Client: How does a nanobody grip a site where charged and greasy side chains mingle across helices and loops? The target is a bacterial DUF4325 domain-containing protein.

Target: MIMIKVNDHVNQCYSNSDGDVIRVLIADHLGKGQKVSVSFDKIDSISASFVNSAFIDLLEMYTFDTIRQLLGFADSSKSINNLIKKRFSFEVNERSYKKSPKGMMLQPN

Starting nanobody: QLQLVESGGGLVQAGGSMRLSCAASRNIKEFLFGWHRQAPGKQRELVAKIWGWRTDYADSVKGRFTISRDNTKNTVYLQMNSLKVEDTAVYYCAAALGIHSTAYWGQGTQVTVSS

The predicted pose of the binder on its target:
């Protein structure tokens, strides 16, 4: 099992950019079939933007079943756990079907 | 840090086919890619995107356009079939690490569909 300590790679868990750093590390291991534990040691709080970029966006690359089997969390507060769980639950249950890409954006620089 | 160069545009008759290429300056495995287009007097619109195993298309091009990637060549493609005059536009390749991240853009390639 591979451990990723969030604070080793980002100072805070606020932005989508913070989340992108963590997601790239997770996705590399998941692609190899490796179990990954993400540790929030020394992290007091996280934003929805961070959760979306770090974890929810993995659904663009892997099925939820794969993510459930290989991705875990450690050293996380109840509030962190609840945010992650709620975001996955919403995305899997309410947004599993996709409409036309009109809501799908690459932002101009 | 990432440079994108489109190619393959030109003049084609309605009903014809054309393939656009987007060559990236480095490894593209982790990037979300999109093809956008901008017709004269109109706003730029996303026509296709690819990220991981997923592809998505604008309703106006579904069934006619196919986005694909070859990570060994650091290249993304847009296959355009059954072209219509309304597909005339400058086509841009764009890439980003995430949906809300700053995108890198190519310079664009002109596609002109004549009747």
């Amino acid at each position: 099992m591979i451990m990723i300590k969030v604070n080793d790679h980002v100072n805070q868990c606020y932005s989508n950019s913070d989340g992108d750093v963590i997601r790239v590390l997770i996705a590399d291991h998941l692609g190899k079939g490796q179990k990954v534990s993400v540790s929030f040691d020394k992290i007091d709080s996280i934003s929805a933007s961070f959760v979306n970029s770090a974890f929810i966006d993995l659904l663009e690359m892997y099925t939820f079943d794969t993510i459930r089997q290989l991705l875990g969390f450690a050293d996380s507060s109840k509030s962190i756990n609840n945010l992650i769980k709620k975001r996955f639950s919403f995305e899997v249950n309410e947004r599993s079907y996709k409409k036309s890409p009109k809501g799908m954006m690459l932002q101009p620089n | 840090q990432l440079q994108l160069v489109e190619s393959g545009g030109g003049l084609v008759q309605a009903g014809g086919s054309m393939r656009l290429s987007c060559a990236a300056s480095r490894n593209i495995k982790e990037f979300l890619f999109g093809w956008h287009r901008q017709a004269p007097g109109k706003q730029r619109e996303l026509v296709a995107k690819i990220w991981g195993w997923r592809t998505d298309y604008a309703d106006s091009v579904k069934g006619r356009f196919t986005i694909s990637r070859d990570n060994t060549k650091n290249t993304v493609y847009l296959q355009m079939n059954s072209l219509k005059v309304e597909d005339t536009a400058v086509y841009y390749c764009a890439a980003a690490l995430g949906i809300h991240s700053t995108a890198y853009w190519g310079q664009g390639t002109q596609v002109t569909v004549s009747s």

Consultant: It has to cover the greasy patches without stranding the charges. All structures and outcomes here are computed, not measured, and may be mistaken. Numbering is sequential along each chain, and each trial edits the best binder so far, the parent sequence.

Client: What does A94R do in CDR3?

Consultant: The starting binder has no reliable placement on the target, so its contacts, including Ala94's, are unknown. Predicted binding is unchanged, and the placement stays uncertain.

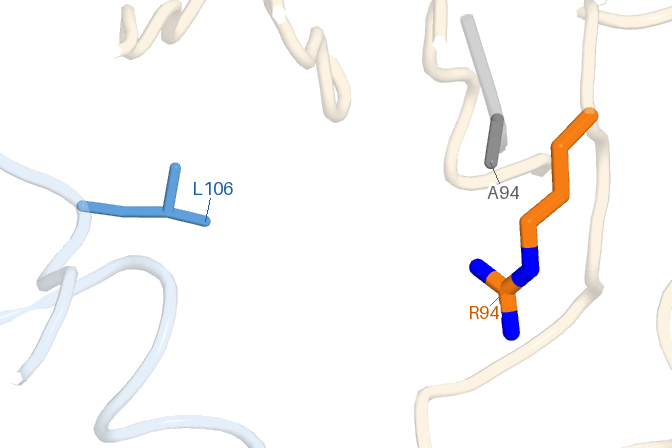
A94R near target Leu106, with the old side chain gray, the new one orange and target residues blue. These views use one predicted model apiece and draw its polar contacts as dashes; the text goes by what most predictions agree on, which may be fewer bonds.

Client: And K49I, in CDR2?

Consultant: Lys49 likewise has no known partner. The edit ranks worse, with no dependable structure to explain why.

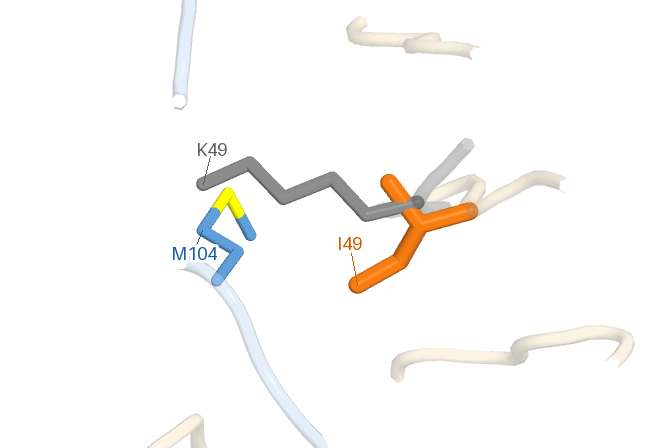
K49I with target Met104.

Client: What about K49F at the same position?

Consultant: It is predicted to be tolerated, though the pose remains unsettled. Losing the charge is therefore unlikely to be isoleucine's whole problem.

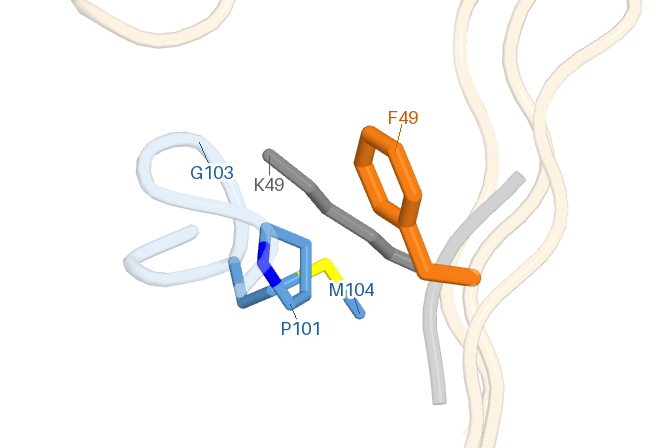
K49F with target Pro101, Gly103 and Met104.

Client: How does E30F/W51E/W53T fare, across CDR1 and CDR2?

Consultant: The old contacts are unknown, and the trio comes out behind in the prediction. No clear pose emerges, and no single edit can be blamed.

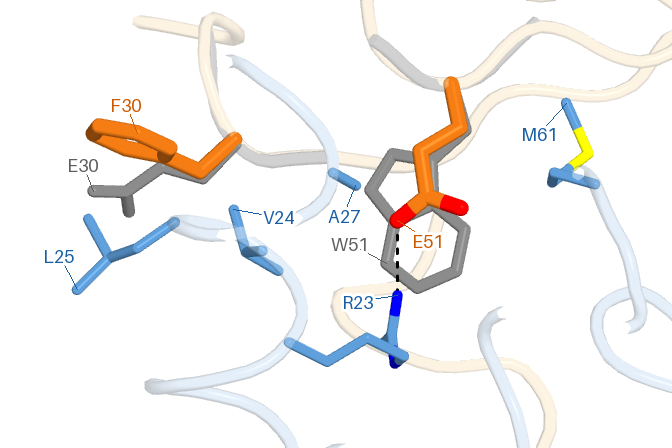
W51E and E30F near target Arg23, Val24 and Met61, with the old binder laid onto the new pose.

Client: And W51D alone?

Consultant: Trp51's partners are undefined here. Predicted binding is reduced, again without a trustworthy pose. Losing the ring or adding a charge could be responsible.

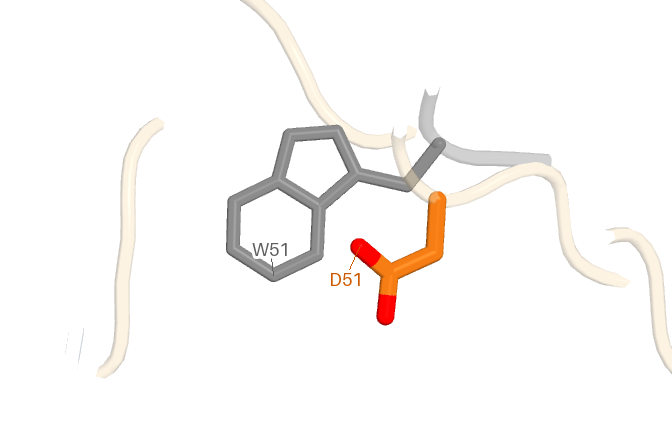
W51D, with the old binder laid onto the new pose and no target residue close enough to draw.

Client: What about E30F alone?

Consultant: Glu30 has no assignable contacts. The edit is predicted to be advantageous and joins the parent sequence. The binder now has a defined pose, with Phe30 against target Val24, Ala27, Asp28 and Met61. A ring probably suits this largely nonpolar patch, where glutamate could be repelled by Asp28.

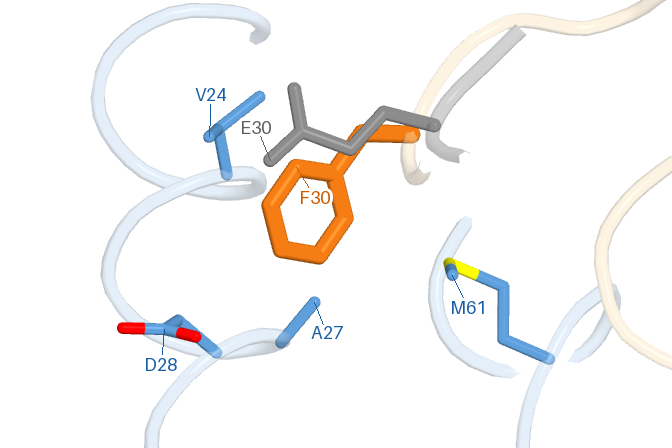
E30F with target Val24, Ala27, Asp28 and Met61.

Client: What happens with G34I in CDR1?

Consultant: Gly34 only grazes target Met104 and Leu106. The variant ranks about level and is not kept. Ile34 rests on Leu106, and binder Lys49, Trp51 and Arg54 gain contacts with target Glu60, Met61 and Leu59 respectively, but Phe30 loses Met61. The changes may offset each other.

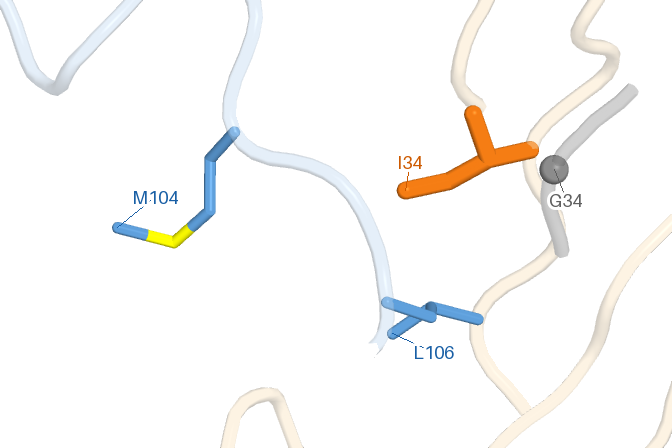
G34I with target Met104 and Leu106.

Client: And K49L/R54M/L97H, spanning CDR2 and CDR3?

Consultant: Lys49 touches target Gly103 and Met104, hydrogen-bonding to the latter's backbone. Arg54 meets target Glu60 and Pro101, near the like-charged Arg95. Leu97 contacts target Val24, and its backbone bonds to Arg23. The variant ranks far worse and loses its defined pose. Several contacts are at stake together, so the cause is unresolved.

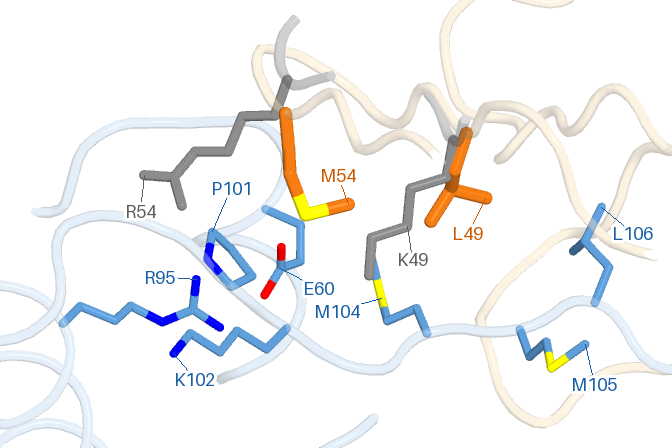
R54M and K49L with target Glu60, Arg95, Pro101 and Met104.

Client: What if K49W replaces that lysine beside target Gly103 and Met104?

Consultant: Predicted binding is unchanged. Trp49 lies against target Pro101. Binder Trp53 trades its hydrogen bond to Met61 for contacts with Glu60 and Thr63, while binder Leu32 loses Met104. It looks like an even exchange, and the parent sequence stays.

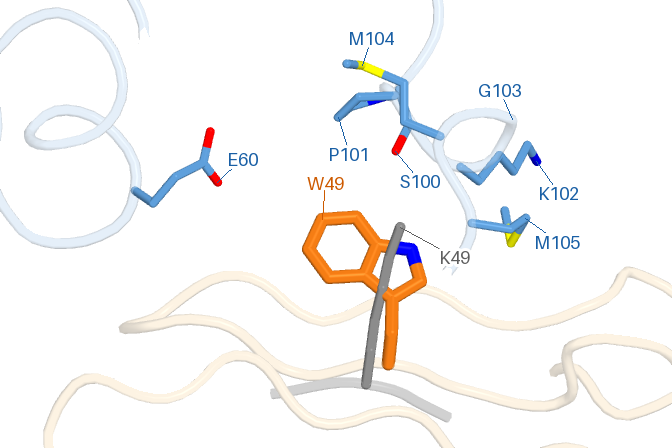
K49W with target Glu60, Pro101, Gly103 and Met104.

Client: How about W51Q?

Consultant: Trp51 now lies across target Arg23, Asp57 and Glu60. The variant is far less likely to bind, by the model, and cannot be placed reliably. The broad ring probably covers the carbon portions of those charged side chains as glutamine cannot.

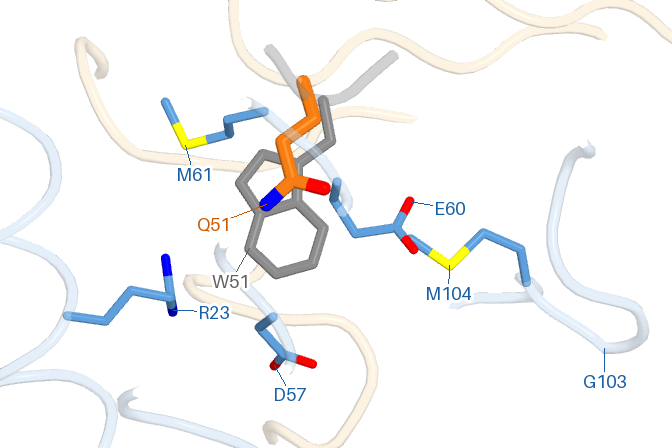
W51Q with target Arg23, Asp57 and Glu60.

Client: And L32I in CDR1?

Consultant: Leu32 sits against target Met104. The edit is predicted to be tolerated, but is not carried forward. Ile32 keeps that contact, suggesting either greasy isomer serves, although binder Trp53 loses its hydrogen bond to Met61.

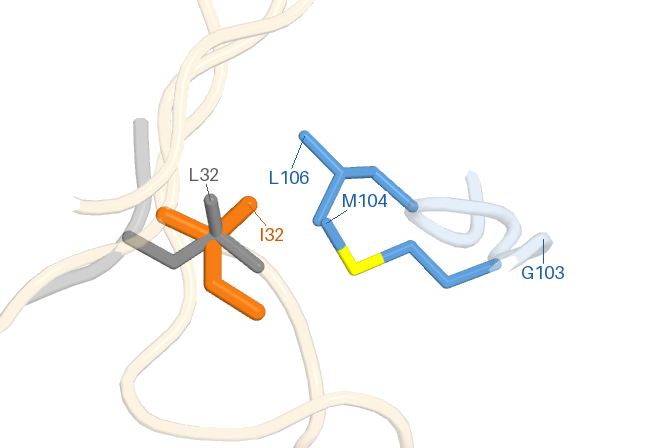
L32I with target Gly103, Met104 and Leu106.

Client: What does L97Q do?

Consultant: Leu97 supplies CDR3's contacts with target Arg23 and Val24. Glutamine comes out behind in the prediction, and the pose becomes uncertain. A polar amide is presumably a poorer neighbour for valine.

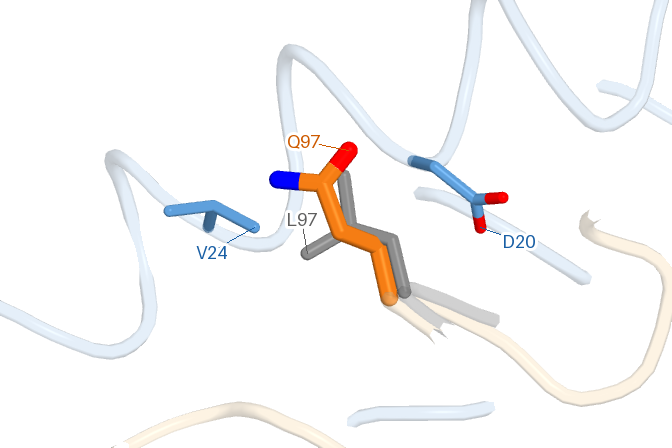
L97Q with target Asp20 and Val24.

Client: And W51H/W53L/G98D together?

Consultant: Trp51 covers target Arg23, Asp57 and Glu60, while Trp53 touches Met61 and bonds to its backbone. Gly98, in CDR3, brushes target Asp20 and Arg23. Predicted binding is sharply reduced, leaving no credible pose. Losing Trp51 is a plausible cause, but the other edits may contribute.

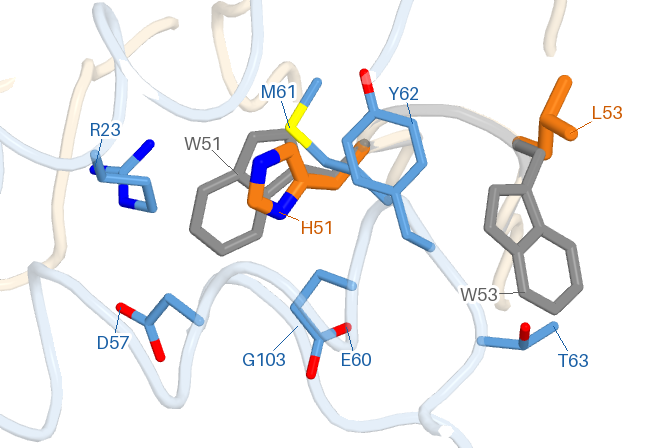
W51H and W53L near target Arg23, Glu60 and Met61, with the variant laid onto the earlier design's pose.

Client: What about F30Y/W51Y/W53D?

Consultant: The tryptophans sit as just described, and Phe30 occupies the patch around target Val24. This combination ranks worse. Tyr30 keeps Val24 and hydrogen-bonds to Asp28, Tyr51 bonds to Arg23 and touches Glu60 and Met61, and Asp53 finds no lasting partner. Binder Arg54 and Ile99 also gain contacts. The additions apparently fail to repay the lost aromatic packing, though no edit is isolated.

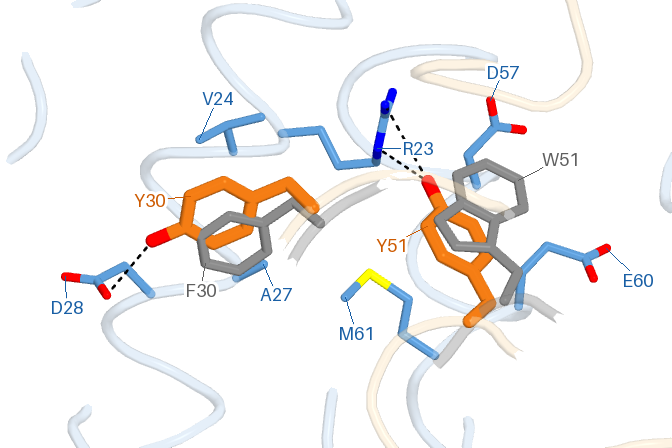
W51Y and F30Y with target Arg23, Val24, Asp28 and Glu60.

Client: How does G52I fare in CDR2?

Consultant: Gly52 just skims target Glu60 and Met61. The edit is predicted to be damaging, and the placement turns unreliable. The loop may need glycine's small size or backbone freedom.

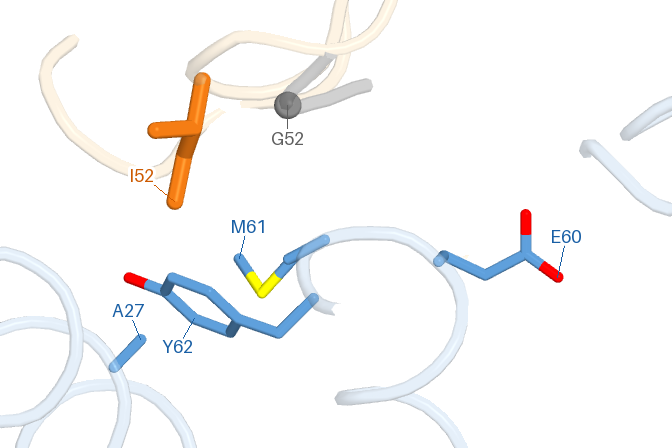
G52I with target Ala27, Glu60, Met61 and Tyr62.

Client: And its neighbour, W53E?

Consultant: Trp53 leans on target Met61 and hydrogen-bonds to its backbone. Predicted binding is greatly improved, so the edit enters the parent sequence. Glu53 makes a backbone-to-backbone hydrogen bond with Met61 and lies against Tyr62. Binder Trp51 gains Met61 as Phe30 loses it, binder Arg54 bonds to the Leu59 backbone, and binder His36 reaches Met104. Glu53 forms no salt bridge, so the benefit may come from a better-seated loop rather than charge.

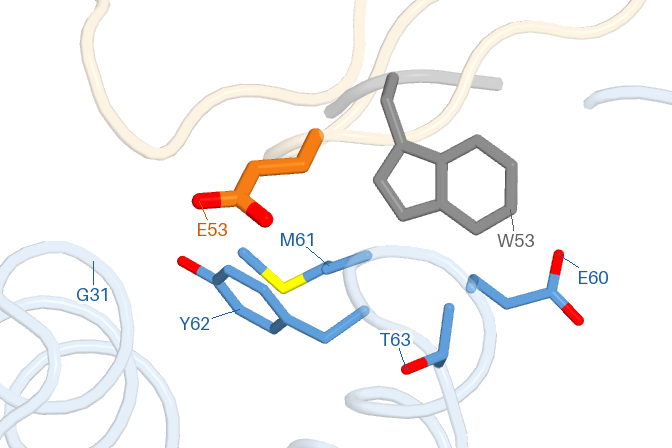
W53E with target Glu60, Met61 and Tyr62.

Client: What does F33V/G34I/A58I do?

Consultant: In CDR1, Phe33 and Gly34 lightly touch target Met104, while Ala58 in CDR2 has no consistent partner. The trio comes out ahead in the prediction and becomes the parent sequence. Ile34 meets target Leu106, but Val33 and Ile58 make no stable contact. Binder Ile99 replaces His36 on Met104, binder Arg44 loses Pro108, and binder Arg54 is no longer near target Arg95. Ile34 may help, but G34I alone was neutral earlier, so the credit stays with the combination.

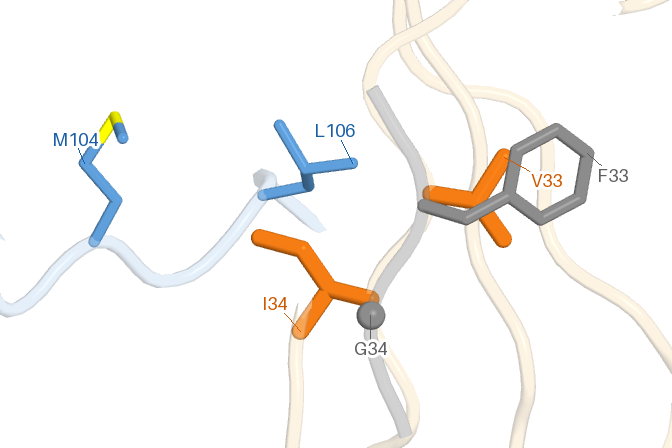
G34I and F33V with target Met104 and Leu106.

Client: And W51S on this parent sequence?

Consultant: Trp51 here spans target Arg23, Asp57, Glu60 and Met61. Serine ranks far worse. It retains only Glu60, bonding to its backbone, and binder Glu53 loses both Met61 and Tyr62. The ring probably supports the surrounding loop as well as covering the target.

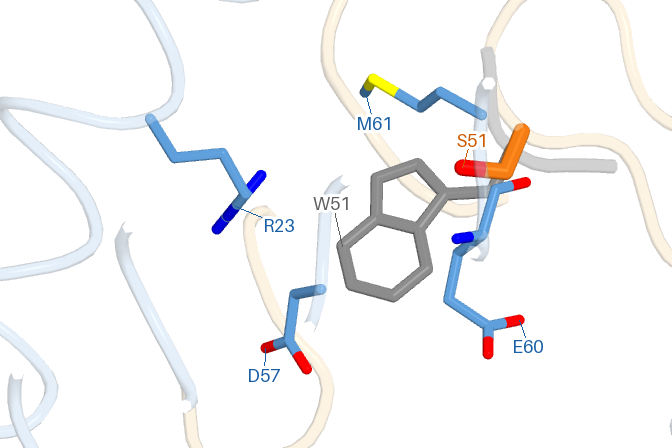
W51S with target Arg23, Asp57, Glu60 and Met61.

Client: Which design ranks best overall?

Consultant: The one carrying E30F/F33V/G34I/W53E/A58I, which ranks far better than the start and has a confidently predicted interface.

Its sequence: QLQLVESGGGLVQAGGSMRLSCAASRNIKFFLVIWHRQAPGKQRELVAKIWGERTDYIDSVKGRFTISRDNTKNTVYLQMNSLKVEDTAVYYCAAALGIHSTAYWGQGTQVTVSS

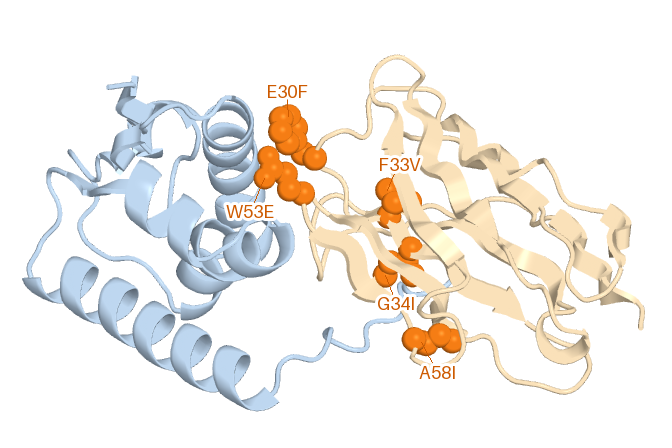
The whole final complex, with the target pale blue, the binder pale orange and side chains that differ from the start as orange spheres.

Client: So what does this target want from a binder?

Consultant: Against the helices, the predictions favor large nonpolar side chains: Phe30 and Leu97 around target Val24, and Trp51 across Arg23, Asp57, Glu60 and Met61. Nearby they favor glycine at 52 and glutamate at 53, with binder Glu53 and Arg54 bonding to the target backbone. Binder Lys49 forms a salt bridge with Glu60, although aromatic replacements were tolerated in earlier parent sequences.

Along the target's terminal loop, they favor a greasy surface: binder Leu32 and Ile99 on Met104, and binder Ile34, Ala94, Ala96, Ala103 and framework Trp105 around Leu106. They argue against shrinking Trp51, putting isoleucine at 49 or 52, making position 97 polar, or assuming that extra hydrogen bonds can replace ring packing.